Designing an antibody against a LexA repressor DNA-binding domain-containing protein

Our target is a bacterial protein annotated as containing a LexA repressor DNA-binding domain, and this sequence may be just one domain of it. The site spans the end of a helix and neighbouring strands and loops.

Target: MNLSAAQNDALKWLRERGGDGCFDNNGIVLAGGETAPIMRATWNALRDLGLIEFYNPRPDRKGRGRIRIAQSQAAGV

The binder is an antibody Fv, numbered sequentially along each chain.

Starting design: VH: EVQLVESGGGLVQPGGSLRLSCAASGFTISYGNIHWVRKAPGKGLEWVARIFISDGKTRYADSVKGRFTISADTSKNTAYLQMNSLRAEDTAVYYCSRFQWENNEQTTYWGQGTLVTVSS VL: DIQMTQSPSSLSASVGDRVTITCRASQDVDYEVAWYQEKPGKAPKLLIYSADNLKSGVPSRFSGSRSGTDFTLTISSLQPEDFATYYCQQDFDKVFTFGQGTKVEIK

The predicted pose of the binder on its target:
Amino acid sequence: MNLSAAQNDALKWLRERGGDGCFDNNGIVLAGGETAPIMRATWNALRDLGLIEFYNPRPDRKGRGRIRIAQSQAAGV
Amino acid sequence: EVQLVESGGGLVQPGGSLRLSCAASGFTISYGNIHWVRKAPGKGLEWVARIFISDGKTRYADSVKGRFTISADTSKNTAYLQMNSLRAEDTAVYYCSRFQWENNEQTTYWGQGTLVTVSS
Amino acid sequence: DIQMTQSPSSLSASVGDRVTITCRASQDVDYEVAWYQEKPGKAPKLLIYSADNLKSGVPSRFSGSRSGTDFTLTISSLQPEDFATYYCQQDFDKVFTFGQGTKVEIK
């Protein structure tokens, strides 16, 4: 599987910050106290590839929730 | 199998310097995070500093900013905390820690701690 | 920096008691609050991340919740192994901060 440079950068960024984050009010990923310099389309593409999961939607955040590295990527090998 | 081992603590006079090491095994720190957290006698935990190693981003608590520097040497799989201009209130056990996504949840790893005593 | 004001600083309780510990953030931190347990001579142990996500292996008697900037750790029925010091930590801002801790002691 060949990922774009932006897709590889996004995975590396999130892994470095613990592999888990949330979406802020503007739909930007926050992890480790940092906002990601990664476009939403890149996260969506990674989700469609099964490399990222969106989870734990919050009703008081209008359904915005969290983002994490998919289990197969987190396990490595 | 992930392990963090702190070293470099000891007795130092006020105004002195010390360098703490956090040696990692069971993972490569090149794309990781390292935090320093301290616990002073009779006090609670205080977050001190962190580094995101691949992009070199560092942050410090106000209590240590300008005096402490966090760094990493990826060739030695080790992070460091350089502590300058030490004060009595810096006396504490210093822990290094790391956050890692594994088994579909966030996991924290901690070292055993190293004691720094700043005393005349 | 964001302050986390934790209360109470200590409490005495008996086995079986319901224990509630609170943290108030000085500004909005979303759900980015963790709870740690510390026992003498041991490194802190993560119990809850993102305000209400219980770590695997942590007993279900532990739970976390958020109401605005107020965060709560609850132990529904205190057990002998739960006598420890508990801390909240915000990891929303670039500079993380802990609450001052709550020591839970046997009555």
């Amino acid at each position: 599987m060949n990922l774009s440079a932006a897709q590889n950068d996004a995975l590396k960024w999130l892994r470095e910050r613990g592999g888990d984050g949330c979406f802020d009010n503007n739909g930007i990923v926050l992890a480790g106290g940092e906002t990601a310099p990664i476009m939403r389309a890149t996260w969506n593409a990674l989700r469609d590839l099964g490399l990222i999961e969106f989870y734990n939607p919050r009703p008081d955040r209008k359904g915005r929730g969290r983002i994490r590295i998919a289990q197969s990527q987190a396990a490595g090998v | 199998e992930v392990q963090l081992v702190e070293s470099g603590g000891g007795l130092v006079q006020p105004g002195g310097s010390l360098r703490l090491s956090c040696a990692a095994s069971g993972f490569t720190i090149s794309y990781g995070n390292i935090h320093w957290v301290r616990k002073a006698p009779g006090k609670g935990l205080e977050w001190v500093a962190r580094i995101f190693i691949s992009d070199g981003k560092t942050r410090y608590a106000d209590s240590v900013k300008g005096r402490f520097t966090i760094s990493a040497d990826t060739s030695k799989n080790t992070a460091y905390l350089q502590m300058n201009s030490l004060r009595a209130e810096d006396t504490a056990v210093y822990y290094c820690s790391r956050f890692q996504w594994e088994n579909n949840e966030q996991t924290t790893y901690w070292g055993q701690g190293t004691l720094v005593t700043v005393s005349s | 920096d964001i302050q986390m004001t934790q209360s109470p600083s200590s409490l005495s309780a008996s086995v079986g008691d319901r224990v509630t510990i609170t943290c108030r953030a000085s500004q909005d931190v979303d759900y980015e609050v963790a709870w740690y347990q510390e026992k003498p001579g041991k490194a802190p142990k993560l119990l809850i991340y993102s305000a209400d996500n219980l770590k695997s292996g942590v007993p279900s008697r532990f739970s976390g919740s958020r109401s605005g900037t107020d965060f709560t750790l609850t132990i529904s029925s205190l057990q002998p192994e739960d006598f420890a010091t508990y801390y909240c930590q915000q990891d929303f801002d670039k500079v993380f901060t802990f609450g001052q801790g709550t020591k839970v002691e046997i009555k």

Initially, the heavy chain covers target Glu16, Arg17 and Glu34 and reaches toward Arg68, while the light chain meets target Leu30 and the charged stretch from Arg58 to Arg66. Nothing here is measured; every structure and outcome is a prediction. Each mutant is built on the running best and compared with it.

We begin with heavy-chain N33V/R50P, which is predicted to impair binding severely. Asn33 hydrogen-bonds to the backbone of target Glu16, and Arg50 forms a salt bridge with target Glu34. Neither replacement side chain can do that job, and proline may distort the binder too. No reliable complex emerges, so the start remains the running best.

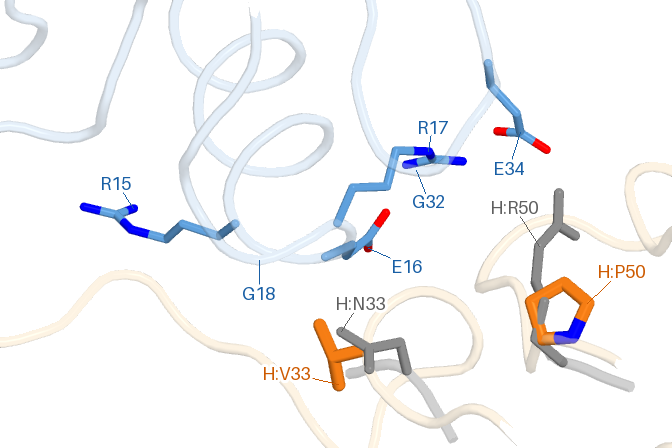
Heavy-chain N33V/R50P near target Glu16 and Glu34, with old side chains gray, new ones orange and target residues blue. In every panel, a dashed line is a polar contact in that particular model; the discussion ignores those that don't recur across predictions.

For heavy-chain F52M with light-chain F92M, the prediction is much weaker binding. Phe52 lies against target Glu16, Arg17, Gly32 and Glu34, and Phe92 against target Leu30. Flexible methionines may be poor stand-ins for flat rings, but the placement is too uncertain to tell which matters.

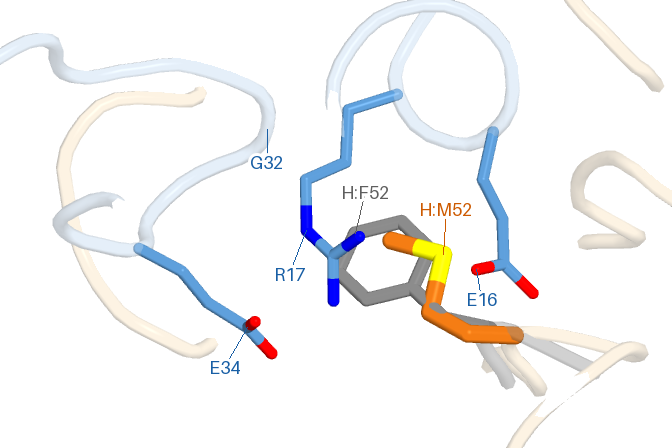
Heavy-chain F52M beside target Glu16, Arg17, Gly32 and Glu34.

The heavy-chain F52V/N103F variant shows far poorer predicted binding. Asn103 only grazes target Gln71, so suspicion falls on the short valine, which probably cannot span the surface Phe52 covers. Again, there is no trustworthy complex to inspect.

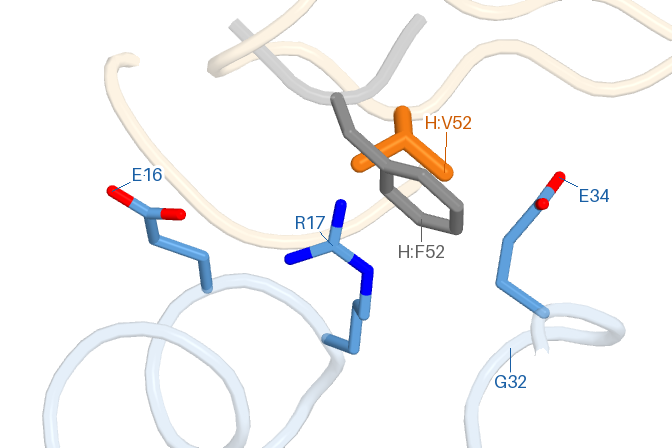
Heavy-chain F52V beside target Glu16, Arg17, Gly32 and Glu34.

Given light-chain F92Y, the binder is expected to bind more readily. Both rings rest on target Leu30, and light-chain Asp30 now also touches target Cys22. The added hydroxyl has no evident partner, so the contacts leave the gain largely unexplained. This becomes the running best.

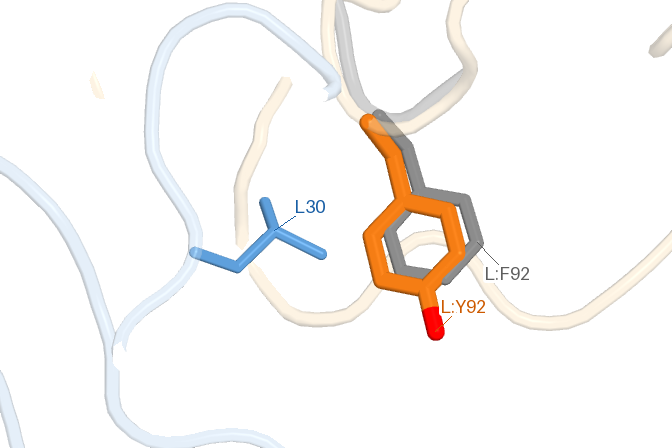
Light-chain F92Y beside target Leu30.

Modelled binding under heavy-chain R50F with light-chain F96V is badly impaired. Phe50 merely brushes target Gly32 and Glu34, giving up the salt bridge, while Val96 loses the ring's contact with target Gly32. Glycine leaves its backbone exposed to a broad side chain, and valine probably falls short. Either loss could be responsible.

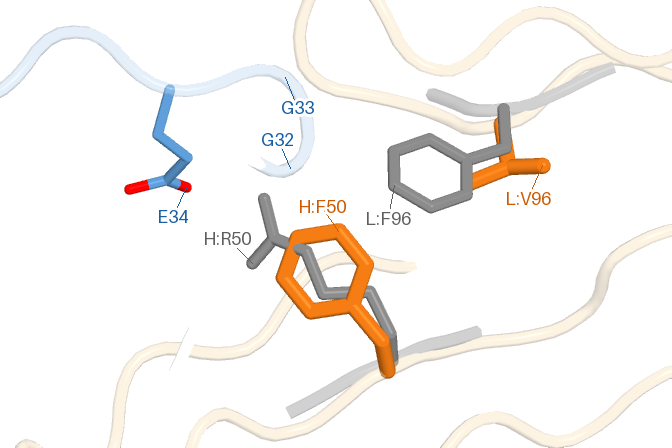
Heavy-chain R50F and light-chain F96V near target Gly32, Gly33 and Glu34.

Introducing heavy-chain F52Y/Q106R improves predicted binding. Tyr52 keeps most of the ring's packing and adds a hydrogen bond to the backbone of target Gly32. Where Gln106 hardly reaches the target, the longer Arg106 hydrogen-bonds to the backbones of Gly18 and Asp20. Both plausibly help by satisfying exposed backbone groups, and both are carried forward.

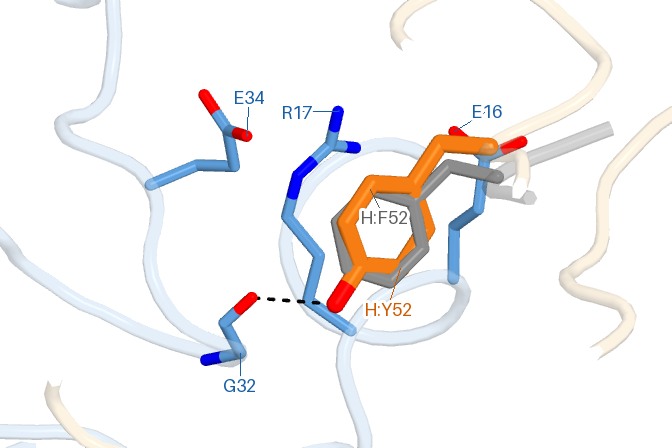
Heavy-chain F52Y beside target Glu16, Arg17, Gly32 and Glu34.

The expectation for heavy-chain S54K with light-chain E32I is essentially unchanged binding. Lys54 gives up serine's hydrogen bonds to target Glu16 and approaches the similarly charged target Lys12. Ile32 trades a salt bridge with target Arg66 for packing on Gly21 and Cys22. Light-chain Asp52 picks up target Arg66, perhaps compensating. Neither substitution is kept.

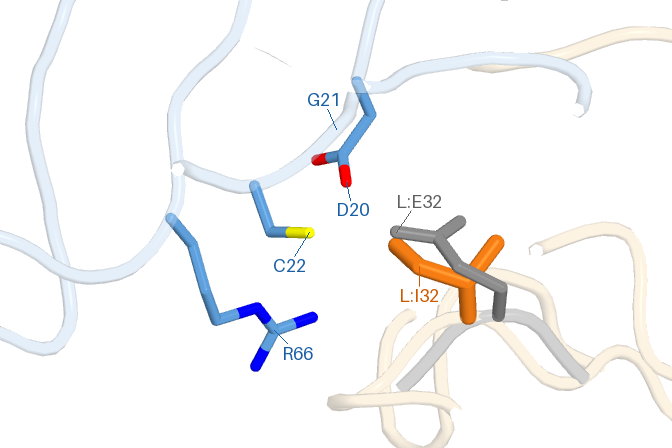
Light-chain E32I among target Asp20, Gly21, Cys22 and Arg66.

The light-chain Y31D/Y92F variant has poorer computed binding. Asp31 gains a salt bridge with target Arg66 but surrenders tyrosine's packing on target Pro57 and Arg58. Phe92 still meets target Leu30, yet it undoes an earlier gain, so we cannot blame the aspartate alone.

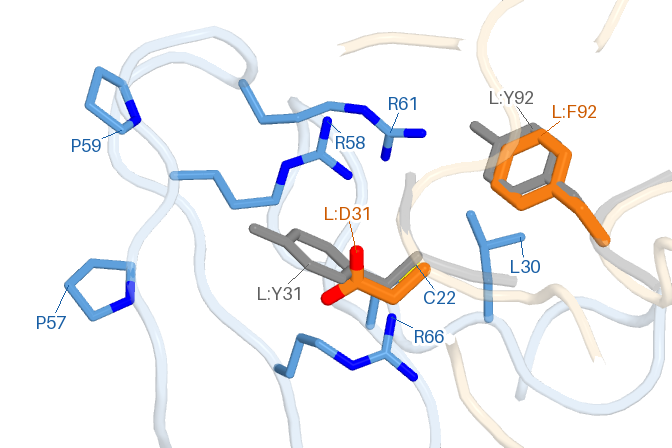
Light-chain Y31D/Y92F with target Leu30, Pro57, Arg58 and Arg66.

Carrying heavy-chain Y52T/D55W, the binder is predicted to bind far less readily. Threonine removes the ring that reaches target Gly32, and tryptophan removes the charge that pairs with target Arg17. Asp55 also sits near the like-charged target Glu16, but any relief there is apparently outweighed. The complex cannot be placed with confidence.

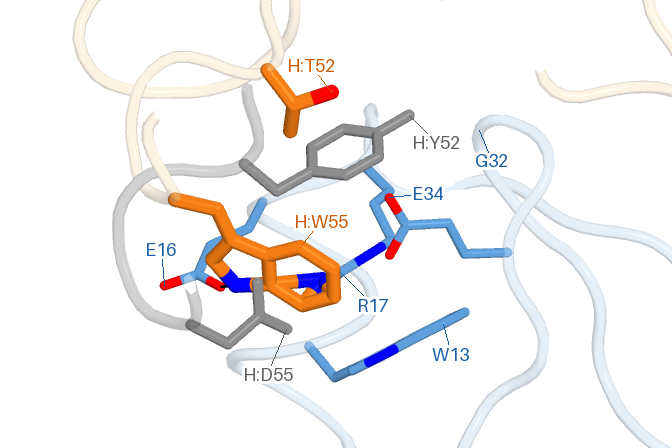
Heavy-chain Y52T/D55W near target Glu16, Arg17, Gly32 and Glu34.

With heavy-chain Y52I/N104F, predicted binding is impaired. Ile52 packs against target Glu16 and Arg17 but loses Gly32 and Glu34. Phe104 stays on target Gln71 without asparagine's hydrogen bond to the backbone of target Ser72. Every nonaromatic replacement at heavy-chain 52 fares worse, suggesting a need for the ring, though each comes with another substitution.

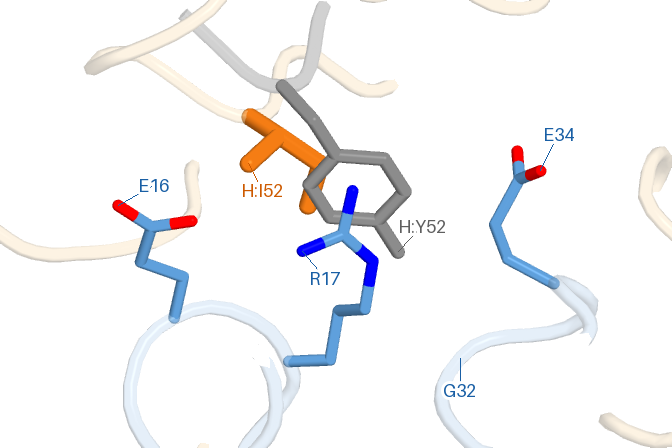
Heavy-chain Y52I beside target Glu16, Arg17, Gly32 and Glu34.

Heavy-chain F99I/W101L, once introduced, improves computed binding. Ile99 largely withdraws from target Arg17 and Gly18, where Phe99 packs. Leu101 keeps tryptophan's contacts with target Gly19 and Ile69, adds Arg68 and Gln71, and hydrogen-bonds through its backbone to target Gly18 and Gln71. Heavy-chain Asn103 and Asn104 gain backbone hydrogen bonds to target Gln71 and Arg68, respectively. Smaller side chains may let this loop, CDR-H3, settle closer. The pair joins the running best.

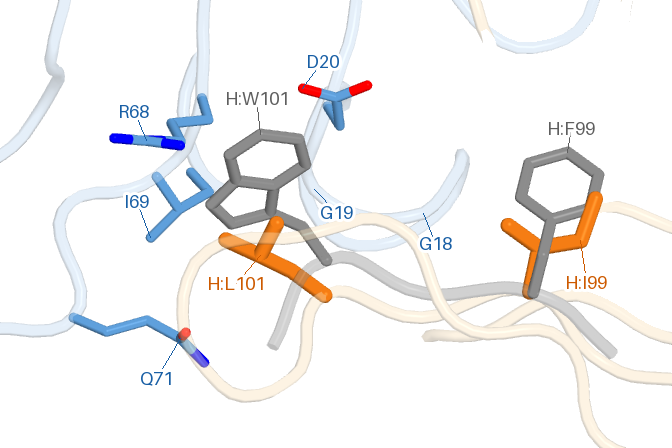
Heavy-chain F99I/W101L near target Gly18, Gly19, Arg68, Ile69 and Gln71, with the old binder laid onto the new pose.

The forecast for light-chain K94Q is weaker binding. Gln94 packs against target Glu34, but the backbone hydrogen bonds from light-chain 94 and Asp91 to target Gly33 disappear, as does the salt bridge between heavy-chain Arg106 and target Asp20. Lysine may help position its loop, or its charge may suit nearby target Glu34.

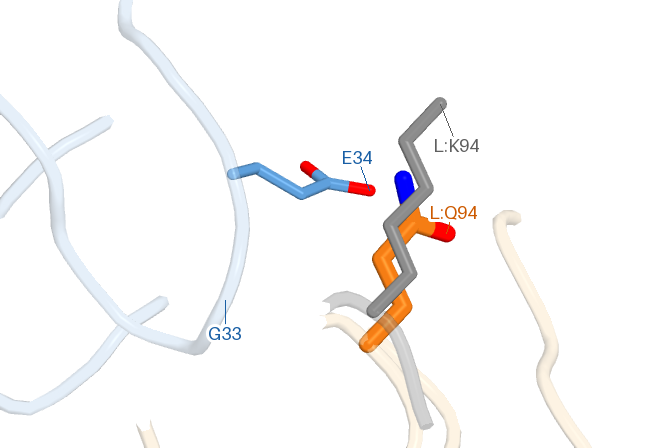
Light-chain K94Q beside target Gly33 and Glu34.

The heavy-chain Y31W variant shows about the same predicted binding. Tyr31 skims target Lys12, Arg15 and Glu16, whereas the larger tryptophan rests on Arg15. Extra packing at this edge seems to add little, and tyrosine stays.

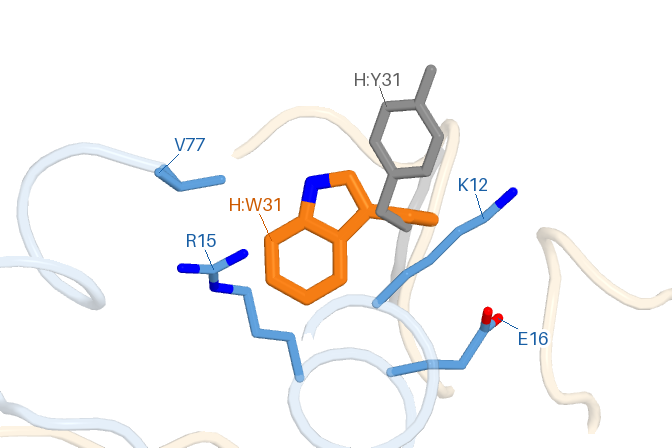
Heavy-chain Y31W near target Lys12, Arg15 and Glu16.

With heavy-chain K57R/N104E, the binder is expected to bind much as before. Arg57 preserves lysine's salt bridge with target Glu34. Glu104 adds one with target Arg68, but approaches the negative target Glu53, and several CDR-H3 contacts with target Gln71 are lost. These effects may cancel, and the running best stands.

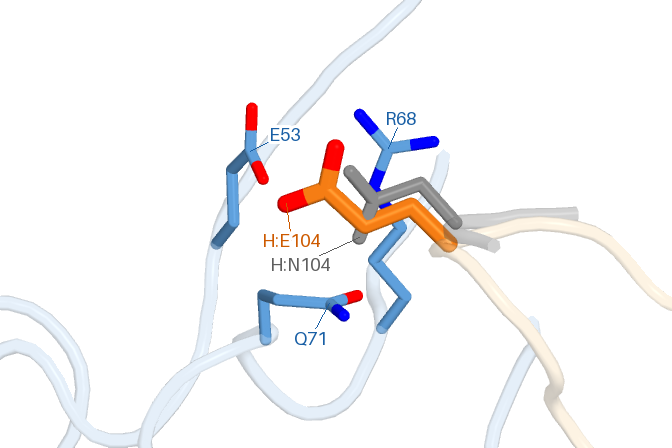
Heavy-chain N104E among target Glu53, Arg68 and Gln71.

Binding under heavy-chain N33E with light-chain D30K is predicted to be sharply impaired. Glu33 loses the hydrogen bond to the backbone of target Glu16 and brings an acid near that acidic residue. Lys30 abandons the salt bridge with target Arg61 for contacts with target Cys22 and Asn25. Both charges look mismatched, and heavy-chain Leu101 also loses its backbone bond to target Gly18.

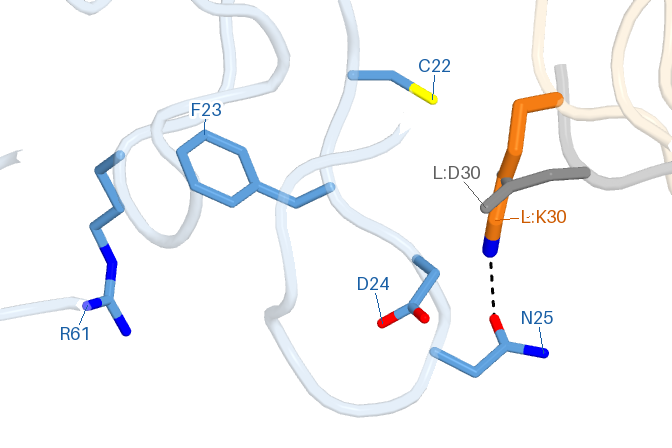
Light-chain D30K near target Cys22, Asn25 and Arg61.

Light-chain Y92P/F96Y greatly impairs modelled binding. Tyr96 still covers target Gly32, but Pro92 scarcely reaches target Leu30, and heavy-chain Lys57 loses its salt bridge with target Glu34. Proline is the likelier cause, since it removes an aromatic ring and constrains the loop, though it is not tested alone.

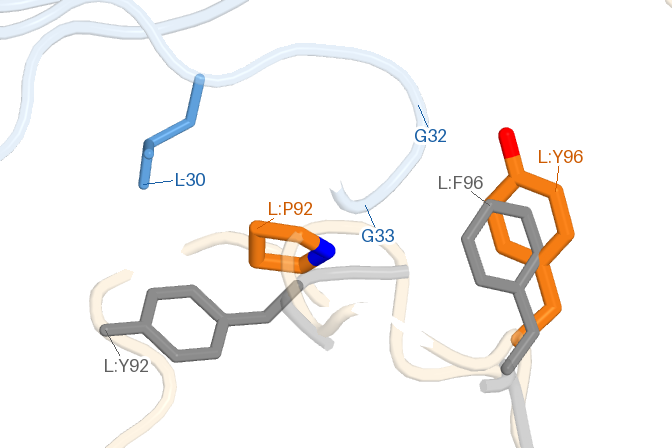
Light-chain Y92P/F96Y beside target Leu30, Gly32 and Gly33.

My reading of the prediction for heavy-chain I53R with light-chain Y31M is that binding weakens. Arg53 retains the bond to target Glu16, which uses the binder's backbone. Met31 still touches target Arg58 but loses tyrosine's packing and hydrogen bond with target Asp60, a plausible source of the decline.

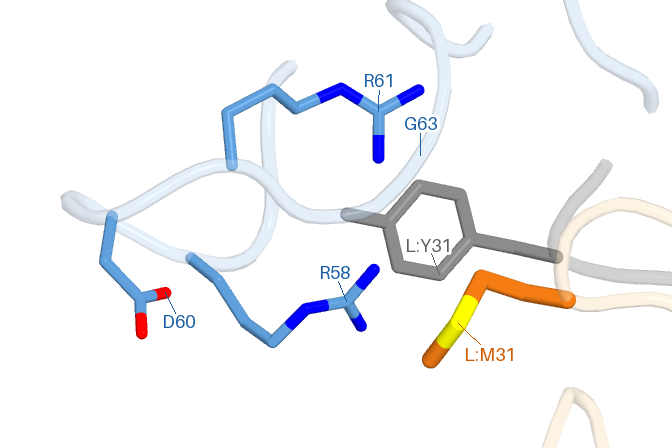
Light-chain Y31M near target Arg58, Asp60 and Arg61.

The overall best therefore combines heavy-chain F52Y/F99I/W101L/Q106R with light-chain F92Y. It is predicted to bind far better than the start, with a confidently modelled interface.

Final design: VH: EVQLVESGGGLVQPGGSLRLSCAASGFTISYGNIHWVRKAPGKGLEWVARIYISDGKTRYADSVKGRFTISADTSKNTAYLQMNSLRAEDTAVYYCSRIQLENNERTTYWGQGTLVTVSS VL: DIQMTQSPSSLSASVGDRVTITCRASQDVDYEVAWYQEKPGKAPKLLIYSADNLKSGVPSRFSGSRSGTDFTLTISSLQPEDFATYYCQQDYDKVFTFGQGTKVEIK

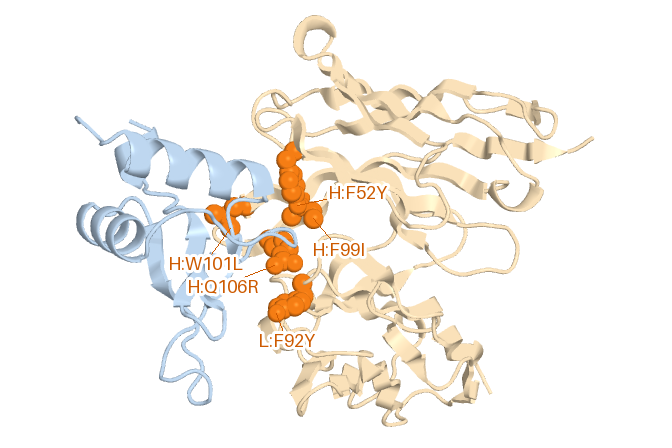
The whole final complex, with the target pale blue, the binder pale orange and side chains that differ from the start as orange spheres.

So what does this target want? The predictions favor aromatic rings on its exposed surfaces: heavy-chain Tyr52 between target Arg17, Gly32 and Glu34, light-chain Tyr92 on target Leu30, light-chain Phe96 on target Gly32, and light-chain Tyr31 on target Arg58 and Asp60. In CDR-H3, they favor the smaller, aliphatic Ile99 and Leu101 together, with backbone hydrogen bonds to target Gly18, Arg68 and Gln71.

They also favor matched polar partners: heavy-chain Asn33 for the backbone of target Glu16, positive heavy-chain residues at 50 and 57 for target Glu34, heavy-chain Arg106 for target Asp20, and aspartates at heavy-chain 55 and light-chain 30 for target Arg17 and Arg61. Light-chain Lys94 is worth keeping beside target Gly33.

The predictions argue against nonaromatic residues at heavy-chain 52 or light-chain 31 and 92, proline at contact positions, and reversing a paired charge. Most of this evidence comes from double substitutions, so the individual assignments remain inferences.